# Tuning a nanobody against a Capnocytophaga deoxynucleoside kinase

Greasy, aromatic and charged side chains shared one mostly helical site, and that posed a chemical problem. Covering nonpolar surface releases water favorably, but covering a charge is costly unless the binder supplies a partner for it. A nanobody had to strike that balance on a deoxynucleoside kinase from Capnocytophaga, represented here by what may be a single domain.

The target sequence: MEEFVKLVEHILYMENFNTAITPDLKQKFIELNRTYGNNVPDKYKADVNRLYNSFRDKQSVEVDSNAYAVS

The starting nanobody: QVQLVESGGGSVQPGESLRLSCQASGRSLDGGVMAWYRQAPGKQRELVARIFRLGVTEYGDSAWGRFTISRDNTRNTVYLQMTSLNVEDTAVYYCNGVLLVRGGTTTFRDYWGRGTQVTVSS

Here is the predicted structure of the unmutated complex.
């Protein structure tokens, strides 16, 4: 849990300074979120949900750009 | 609340070194981002160096690998080690801290010191 919260805070600071979030850091967030995401302190829940959707949506955009059968 | 106090500024000759210190009081900044900025007369304030909680550092172009930012969380202090100083490094150097705040409408809060003068002249 402490490792996950520290990673979340680190990402929030990087966003504030427009520092690029590397694919490795995104992957680490996704991995830790599977274990700890449902149990984060309330003050981080909104940020965790937003980050998860942001990192997943980039993957979804890549998949959607190849999903011609849907439209 | 955070108060930032810079020290270690002064007058030196080209080629010499200085170490700036910035001590935070009020609350710990070990969870926050600390930075040094500088402003020379007639120029905009520019980033010199920044250090994140996990040890990631960023340097402004002016540092040219000559400056090193570090922090001592037990003393709630951030340092700027400056080497190979030249006349273009003459400026007021400001300590900056950014703390993530979870309350009201403000997510991040900036704190600034009053600055310390560094003068490099022959």
């Amino acid at each position: 849990m402490e490792e996950f919260v520290k990673l979340v805070e680190h990402i929030l600071y990087m966003e504030n300074f427009n520092t690029a979030i590397t694919p490795d850091l995104k992957q680490k967030f996704i991995e830790l979120n599977r274990t700890y995401g449902n149990n984060v302190p309330d003050k981080y829940k909104a940020d965790v949900n937003r980050l998860y959707n942001s990192f997943r949506d980039k993957q979804s955009v890549e998949v959607d750009s190849n999903a011609y059968a849907v439209s | 609340q955070v108060q930032l106090v810079e020290s270690g500024g002064g007058s030196v000759q080209p080629g010499e070194s200085l170490r700036l210190s910035c001590q935070a009081s009020g609350r710990s900044l070990d969870g926050g981002v600390m930075a040094w900025y500088r402003q020379a007369p007639g120029k905009q304030r520019e980033l010199v160096a920044r250090i994140f909680r996990l040890g990631v550092t960023e340097y402004g172009d002016s540092a040219w690998g000559r400056f090193t930012i570090s922090r001592d969380n037990t003393r709630n202090t951030v340092y700027l080690q400056m080497t190979s100083l030249n006349v273009e490094d003459t400026a007021v150097y400001y300590c900056n801290g950014v703390l993530l705040v979870r309350g009201g409408t403000t997510t991040f809060r900036d704190y600034w010191g009053r600055g310390t003068q560094v003068t490099v002249s022959s």

Every structure and effect described here was computed, with outcomes judged at the predicted interface rather than measured. Residues were numbered sequentially along each chain, without an antibody numbering scheme. All mutations were in the nanobody, and each trial was compared with the working design, the best sequence up to that point. The starting nanobody had no reliably predicted pose.

## Trial 1: R102K/F108L

The paired CDR3 mutations R102K/F108L were predicted to diminish binding. Lysine kept the positive charge, and leucine kept the hydrophobic character without the ring. Neither version settled convincingly on the target, so contacts could not explain the loss.

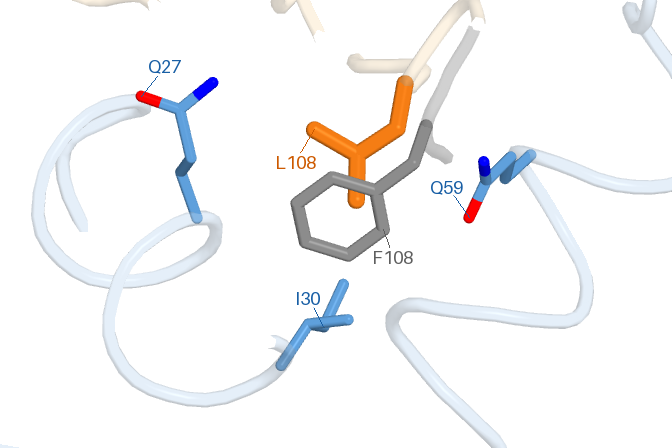
F108L near target Gln27, Ile30 and Gln59, with the old binder laid onto the new pose, the old side chain gray, the new one orange and target residues blue. These views use one predicted model apiece and draw its polar contacts as dashes; a bond that most other predictions lack is treated as absent in the text.

## Trial 2: R50N

With R50N in CDR2, predicted affinity fell. A long, positive side chain became a short, neutral amide, but the pose stayed uncertain and offered no explanation.

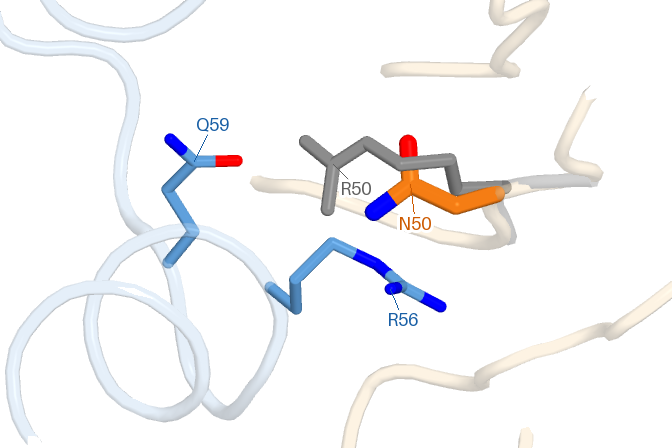
R50N near target Arg56 and Gln59, with the old binder laid onto the new pose.

## Trial 3: R50Y

R50Y, at the same position, also decreased predicted affinity. Tyrosine offered a ring and a hydroxyl in place of the charge, yet no dependable interface emerged.

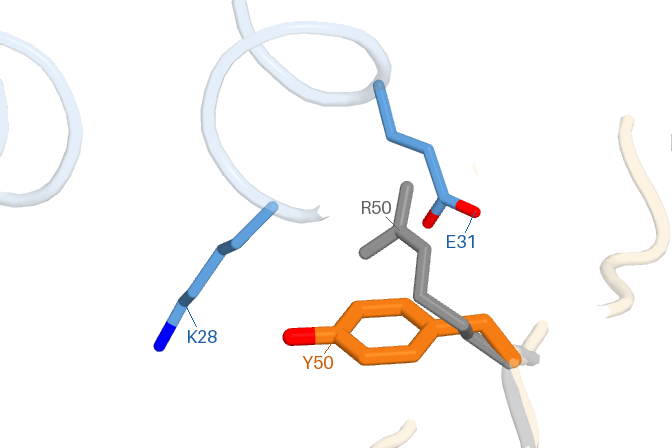
R50Y near target Lys28 and Glu31, with the old binder laid onto the new pose.

## Trial 4: V98K

V98K in CDR3 was predicted to diminish binding. It exchanged a compact hydrophobic side chain for a flexible, charged one. With the placement still in doubt, no particular contact could be blamed.

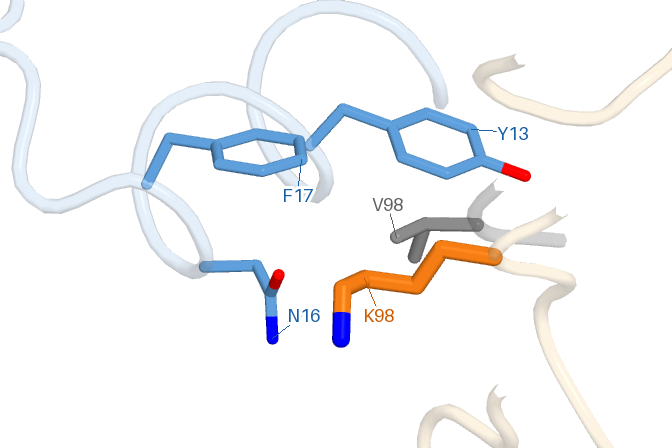
V98K with target Tyr13, Asn16 and Phe17.

## Trial 5: V33I/F52L

When V33I in CDR1 was combined with F52L in CDR2, predicted affinity decreased. One hydrophobic side chain grew while the other lost its ring. Their effects could not be separated, and the pose remained unresolved.

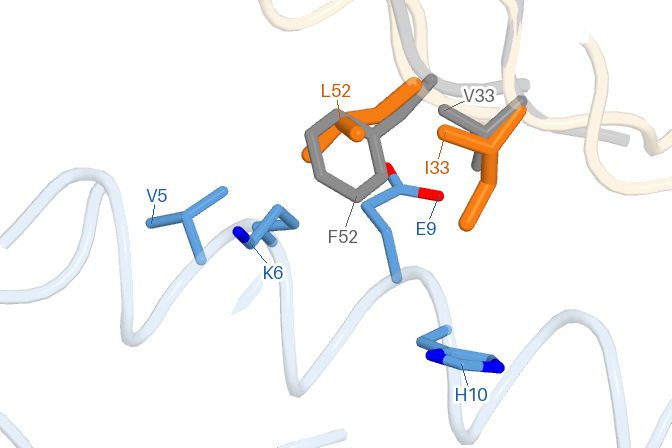
V33I/F52L near target Val5, Lys6, Glu9 and His10, with the old binder laid onto the new pose.

## Trial 6: R50V/F108K

For R50V/F108K, predicted affinity fell. The pair removed a positive charge from CDR2 and put one in place of a CDR3 ring. There were again no trustworthy contacts to interpret, and the starting sequence remained the working design.

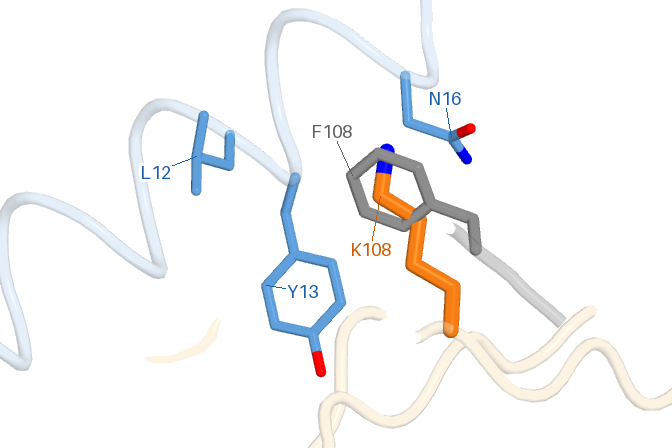
F108K with target Leu12, Tyr13 and Asn16.

## Trial 7: V56L

V56L in CDR2 was predicted to boost binding. The nanobody now took a credible pose, with its Leu56 resting against the target's His10. Leucine reaches one carbon farther than valine, which may have let it meet the histidine ring and help seat the loop. This variant became the working design.

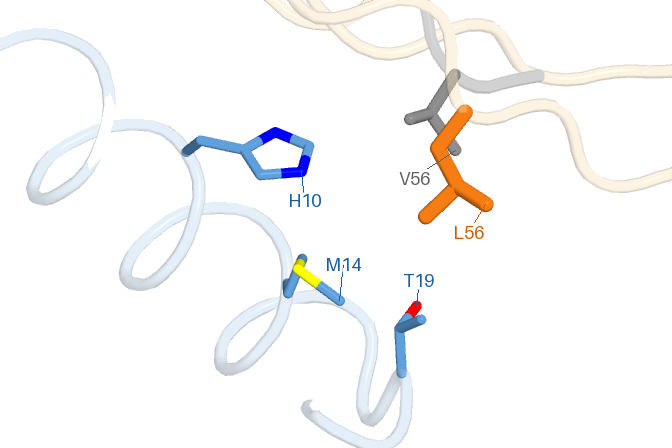
V56L with target His10, Met14 and Thr19.

## Trial 8: R53P/L56D/R102L

R53P/L56D/R102L left predicted affinity essentially unchanged. In CDR2, Arg53 had formed a salt bridge with target Glu9 while pressing against the like-charged Lys6; proline gave up both and lay against target Tyr13. Asp56 kept the contact with target His10 and added a hydrogen bond to it.

In CDR3, Leu102 still packed against target Lys43 and Tyr44, but lost arginine's salt bridge to Asp47 and its hydrogen bond to the Lys43 backbone. Gains and losses may have cancelled, and none of these mutations was kept at this point.

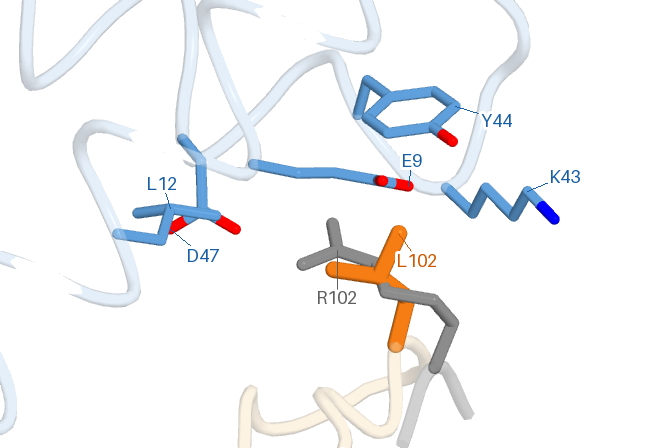
R102L with target Glu9, Leu12, Lys43, Tyr44 and Asp47.

## Trial 9: L56H

With L56H alone, predicted affinity decreased. Leucine had leaned on target His10, whereas the new histidine touched Thr19 instead. The salt bridge between nanobody Arg53 and target Glu9 also disappeared, suggesting that the more polar, rigid side chain had disturbed the seating of CDR2. Leu56 stayed.

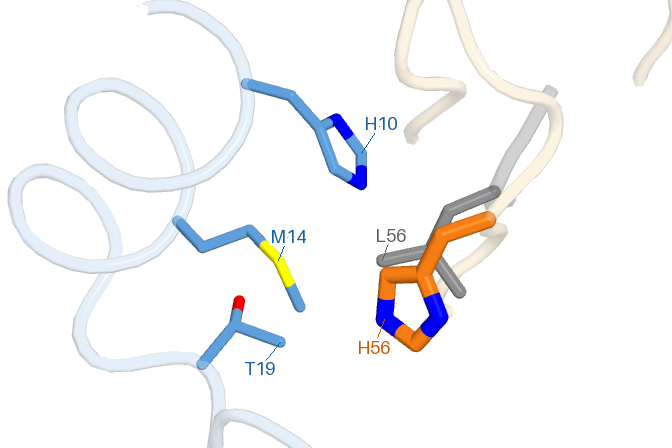
L56H with target His10, Met14 and Thr19.

## Trial 10: T57I/R102L

On introducing T57I/R102L, predicted affinity rose sharply. Position 57 in CDR2 made no consistent target contact as either threonine or isoleucine. Leu102 again kept the packing on target Lys43 and Tyr44 while surrendering the Asp47 salt bridge and the backbone hydrogen bond.

Leucine may have suited the lysine's hydrocarbon stem and the tyrosine ring without bringing a second positive charge near Lys43, and isoleucine may have steadied its own loop. The contacts alone did not account for so large a gain, and neither mutation was tested singly. Both entered the working design.

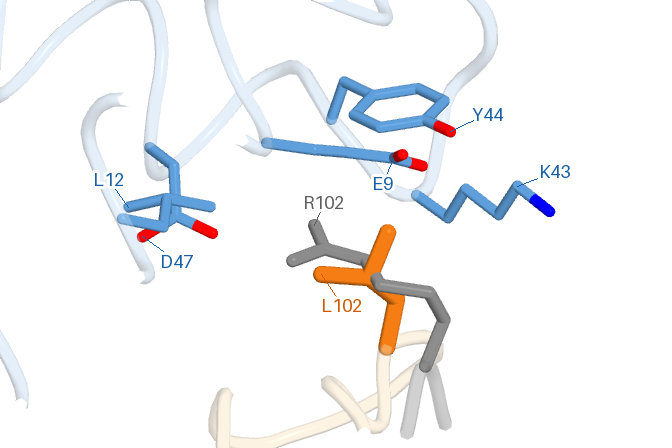
R102L with target Glu9, Leu12, Lys43, Tyr44 and Asp47.

## Trial 11: L56H/L100V

L56H/L100V was predicted to diminish binding greatly. In the working design, Leu56 now lay against both His10 and Met14 of the target, and histidine abandoned them for Thr19. In CDR3, Val100 preserved the packing on target Glu9 and Tyr13 and the backbone hydrogen bond to Tyr13, but no longer reached Leu12. Having already lowered predicted affinity alone, L56H was the likelier cause. The pair was discarded.

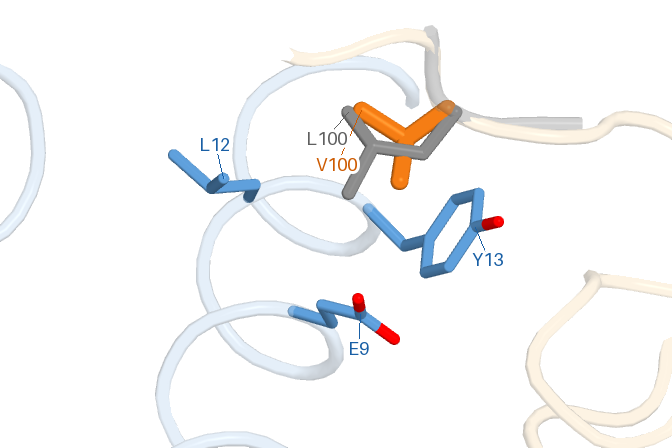
L100V with target Glu9, Leu12 and Tyr13.

## Trial 12: R53P/L100V/D110S

With R53P/L100V/D110S, predicted affinity increased. Pro53 exchanged arginine's mixed situation, attracted to target Glu9 but crowded against Lys6, for nonpolar contact with Tyr13. Val100 again let go of target Leu12 while holding Glu9 and Tyr13, backbone hydrogen bond included. Position 110 in CDR3 had no stable target contact before or after losing its charge.

Relief of repulsion and a stiffer CDR2 were plausible contributions, though no single mutation could claim the gain. The result did show that valine could be accommodated at position 100, and all three mutations were carried forward.

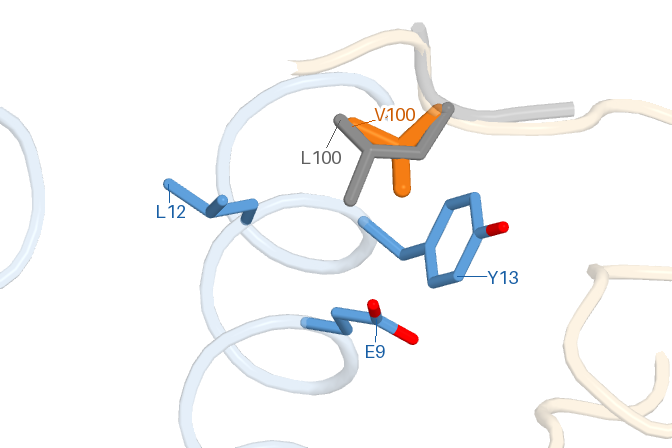
L100V with target Glu9, Leu12 and Tyr13.

## Trial 13: R50T

R50T made predicted affinity fall steeply. Nanobody Arg50 had packed against target Phe17, and threonine made no lasting contact with the target. Arginine's long stem and flat, charged tip can both lie against an aromatic ring, and threonine was probably too short to substitute. Arg50 was retained.

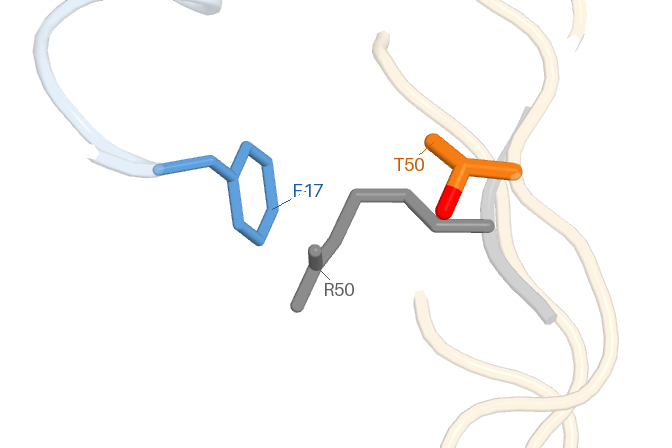
R50T with target Phe17.

## Trial 14: F108I

For F108I, predicted affinity decreased substantially. Phe108 had spanned target Leu12, Tyr13 and Asn16, whereas isoleucine reached only Asn16. Nanobody Val98 picked up a contact with Tyr13, but that did not compensate. Since both side chains were hydrophobic, the breadth and flatness of the ring seemed to be what mattered, and Phe108 stayed.

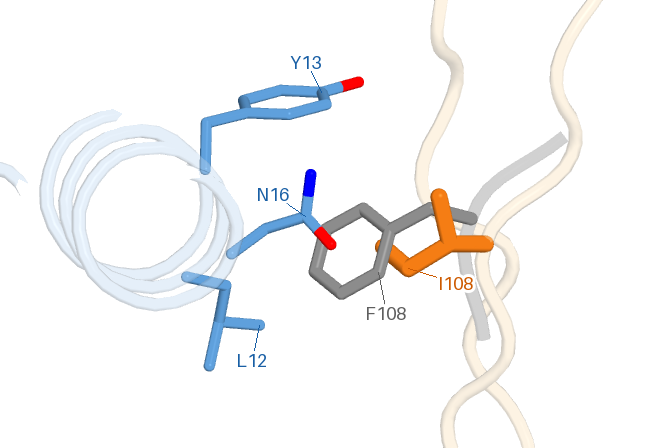
F108I with target Leu12, Tyr13 and Asn16.

## Trial 15: L54F/V100P

L54F/V100P brought a large fall in predicted affinity, and the pose was no longer reliable. In CDR2, Leu54 had rested on target His10, while Val100 had packed on Glu9 and Tyr13 and hydrogen-bonded to Tyr13 through its backbone. Proline lacks an amide hydrogen and restricts the backbone, so it may have disrupted that arrangement, although the bulkier Phe54 could also have contributed. Neither was adopted.

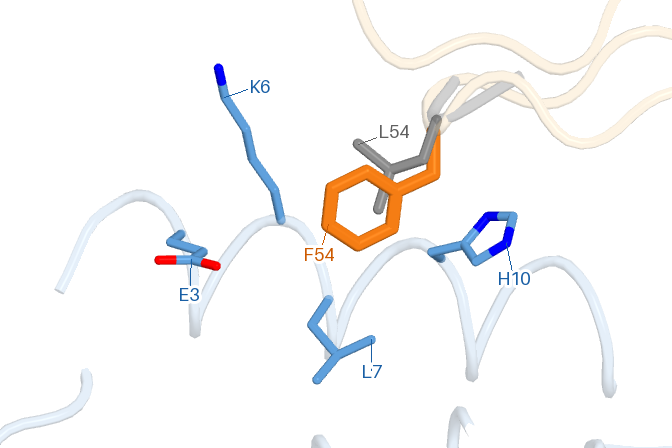
L54F with target Glu3, Lys6, Leu7 and His10.

## Trial 16: G31E/R50E

G31E/R50E was predicted to diminish binding severely. In CDR1, Glu31 preserved glycine's backbone hydrogen bond to target Tyr13. Glu50, however, only grazed the Phe17 that arginine had packed against. A carboxylate is a poor partner for an aromatic face, which fitted the loss, but the added charge at position 31 could not be cleared of a role. The working design was unchanged.

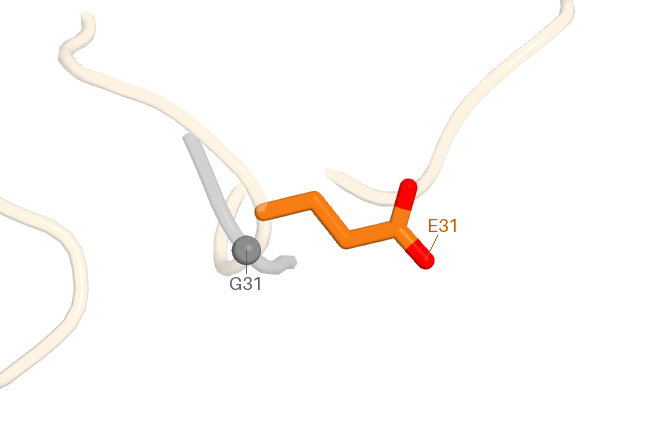
G31E, with no target residue close enough to be drawn.

## Trial 17: G31P/F52H/T106Q

With G31P/F52H/T106Q, predicted affinity fell heavily and the nanobody lost its defined placement. Gly31 had hydrogen-bonded through its backbone to target Tyr13, Phe52 had nestled among His10, Tyr13, Met14 and Phe17, and Thr106 in CDR3 had hydrogen-bonded to Asp47. A constrained backbone, a polar ring in a greasy patch or a longer hydrogen-bonding side chain could each have been responsible. All were rejected.

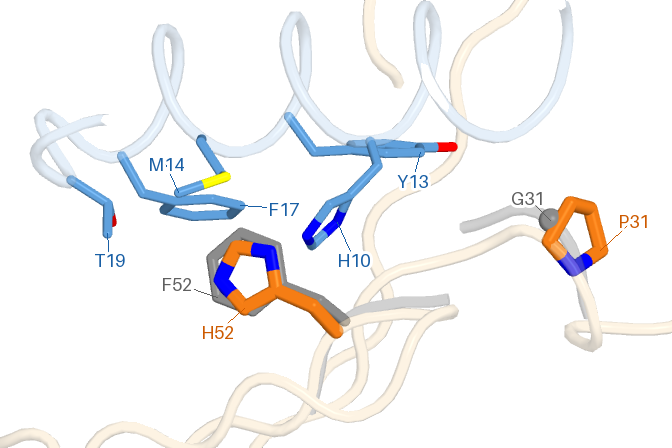
G31P/F52H with target His10, Tyr13, Met14, Phe17 and Thr19.

## Trial 18: V98D/L99V/G103A

The CDR3 mutations V98D/L99V/G103A decreased predicted affinity markedly and left the pose uncertain. Val98 had packed on target Phe17, while Leu99 and Gly103 had only brushed Tyr13 and Lys43, respectively. Placing a charge against the phenylalanine was the most obvious suspect, though the other mutations might have reshaped the loop. The variant was set aside.

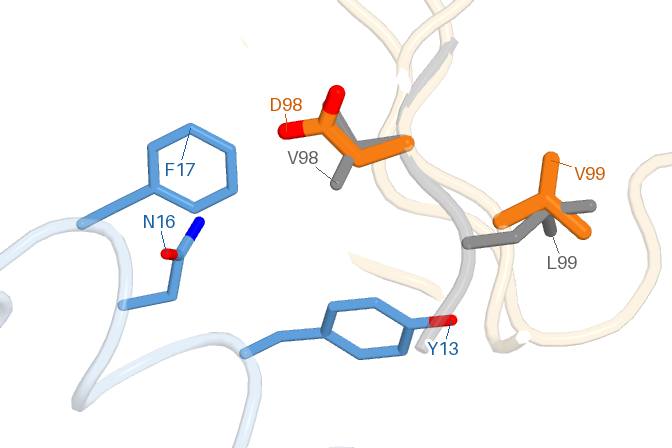
V98D/L99V near target Tyr13, Asn16 and Phe17, with the variant laid onto the earlier design's pose.

## Trial 19: G31D/R50H/L54Y

G31D/R50H/L54Y was predicted to diminish binding by a wide margin. Asp31 kept the backbone hydrogen bond to target Tyr13 but brought its negative charge close to Glu9. His50 still packed on target Phe17, and Tyr54 added Lys6 to leucine's contact with His10.

Elsewhere, nanobody Leu56 lost its packing on target Met14, and Glu58 lost its packing on Thr19. Repulsion and a displaced CDR2 may together have outweighed the new contact, and the mutations were not kept.

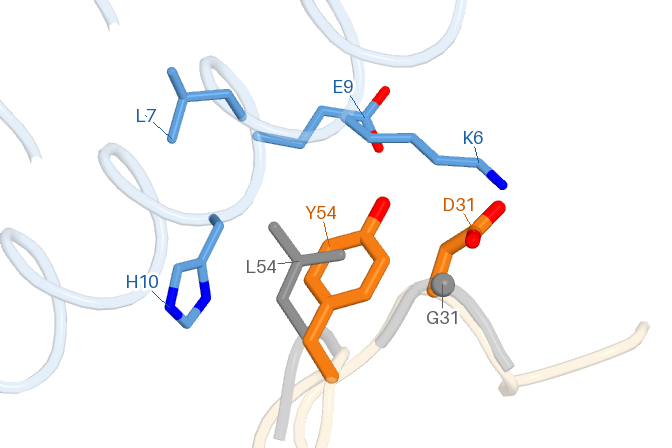
G31D/L54Y with target Lys6, Leu7, Glu9 and His10.

## What this target wanted from a binder

The best design overall was the working design from trial 12, carrying R53P/V56L/T57I/L100V/R102L/D110S. Its predicted affinity had risen far above that of the start, and its interface was modelled with confidence.

The final nanobody: QVQLVESGGGSVQPGESLRLSCQASGRSLDGGVMAWYRQAPGKQRELVARIFPLGLIEYGDSAWGRFTISRDNTRNTVYLQMTSLNVEDTAVYYCNGVLVVLGGTTTFRSYWGRGTQVTVSS

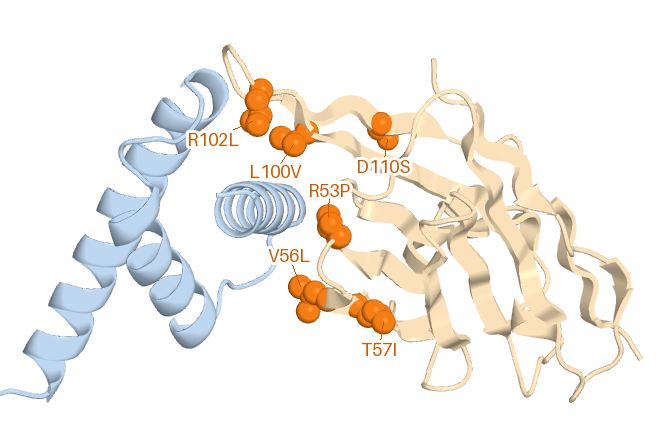
The whole final complex, with the target pale blue, the nanobody pale orange and the side chains that differ from the start as orange spheres.

The predictions favored broad, largely nonpolar coverage of the target's His10, Tyr13, Met14 and Phe17. Nanobody Phe52 lay across that patch, supported by Val33, Pro53, Leu54 and Val98. Single mutations gave the clearest preferences: leucine at 56 against His10 and Met14, a long arginine at 50 against Phe17, and an aromatic ring at 108 across Leu12, Tyr13 and Asn16.

Around this core, the backbones of nanobody Gly31 and Val100 hydrogen-bonded to target Tyr13, while Glu58 bonded to Thr19 and Thr106 to Asp47. Leu102 covered target Lys43 and Tyr44. The salt bridges from positions 53 and 102 proved dispensable in the combinations that replaced them with nonpolar side chains.

The predictions argued against histidine at 56, a short side chain at 50 and loss of the ring at 108. Less directly, because the mutations came in groups, they discouraged acidic residues near target Glu9 or Phe17, proline at 31 or 100, a polar ring at 52 and bulkier rings at 54. They favored close nonpolar packing with the backbone hydrogen bonds to Tyr13 left intact.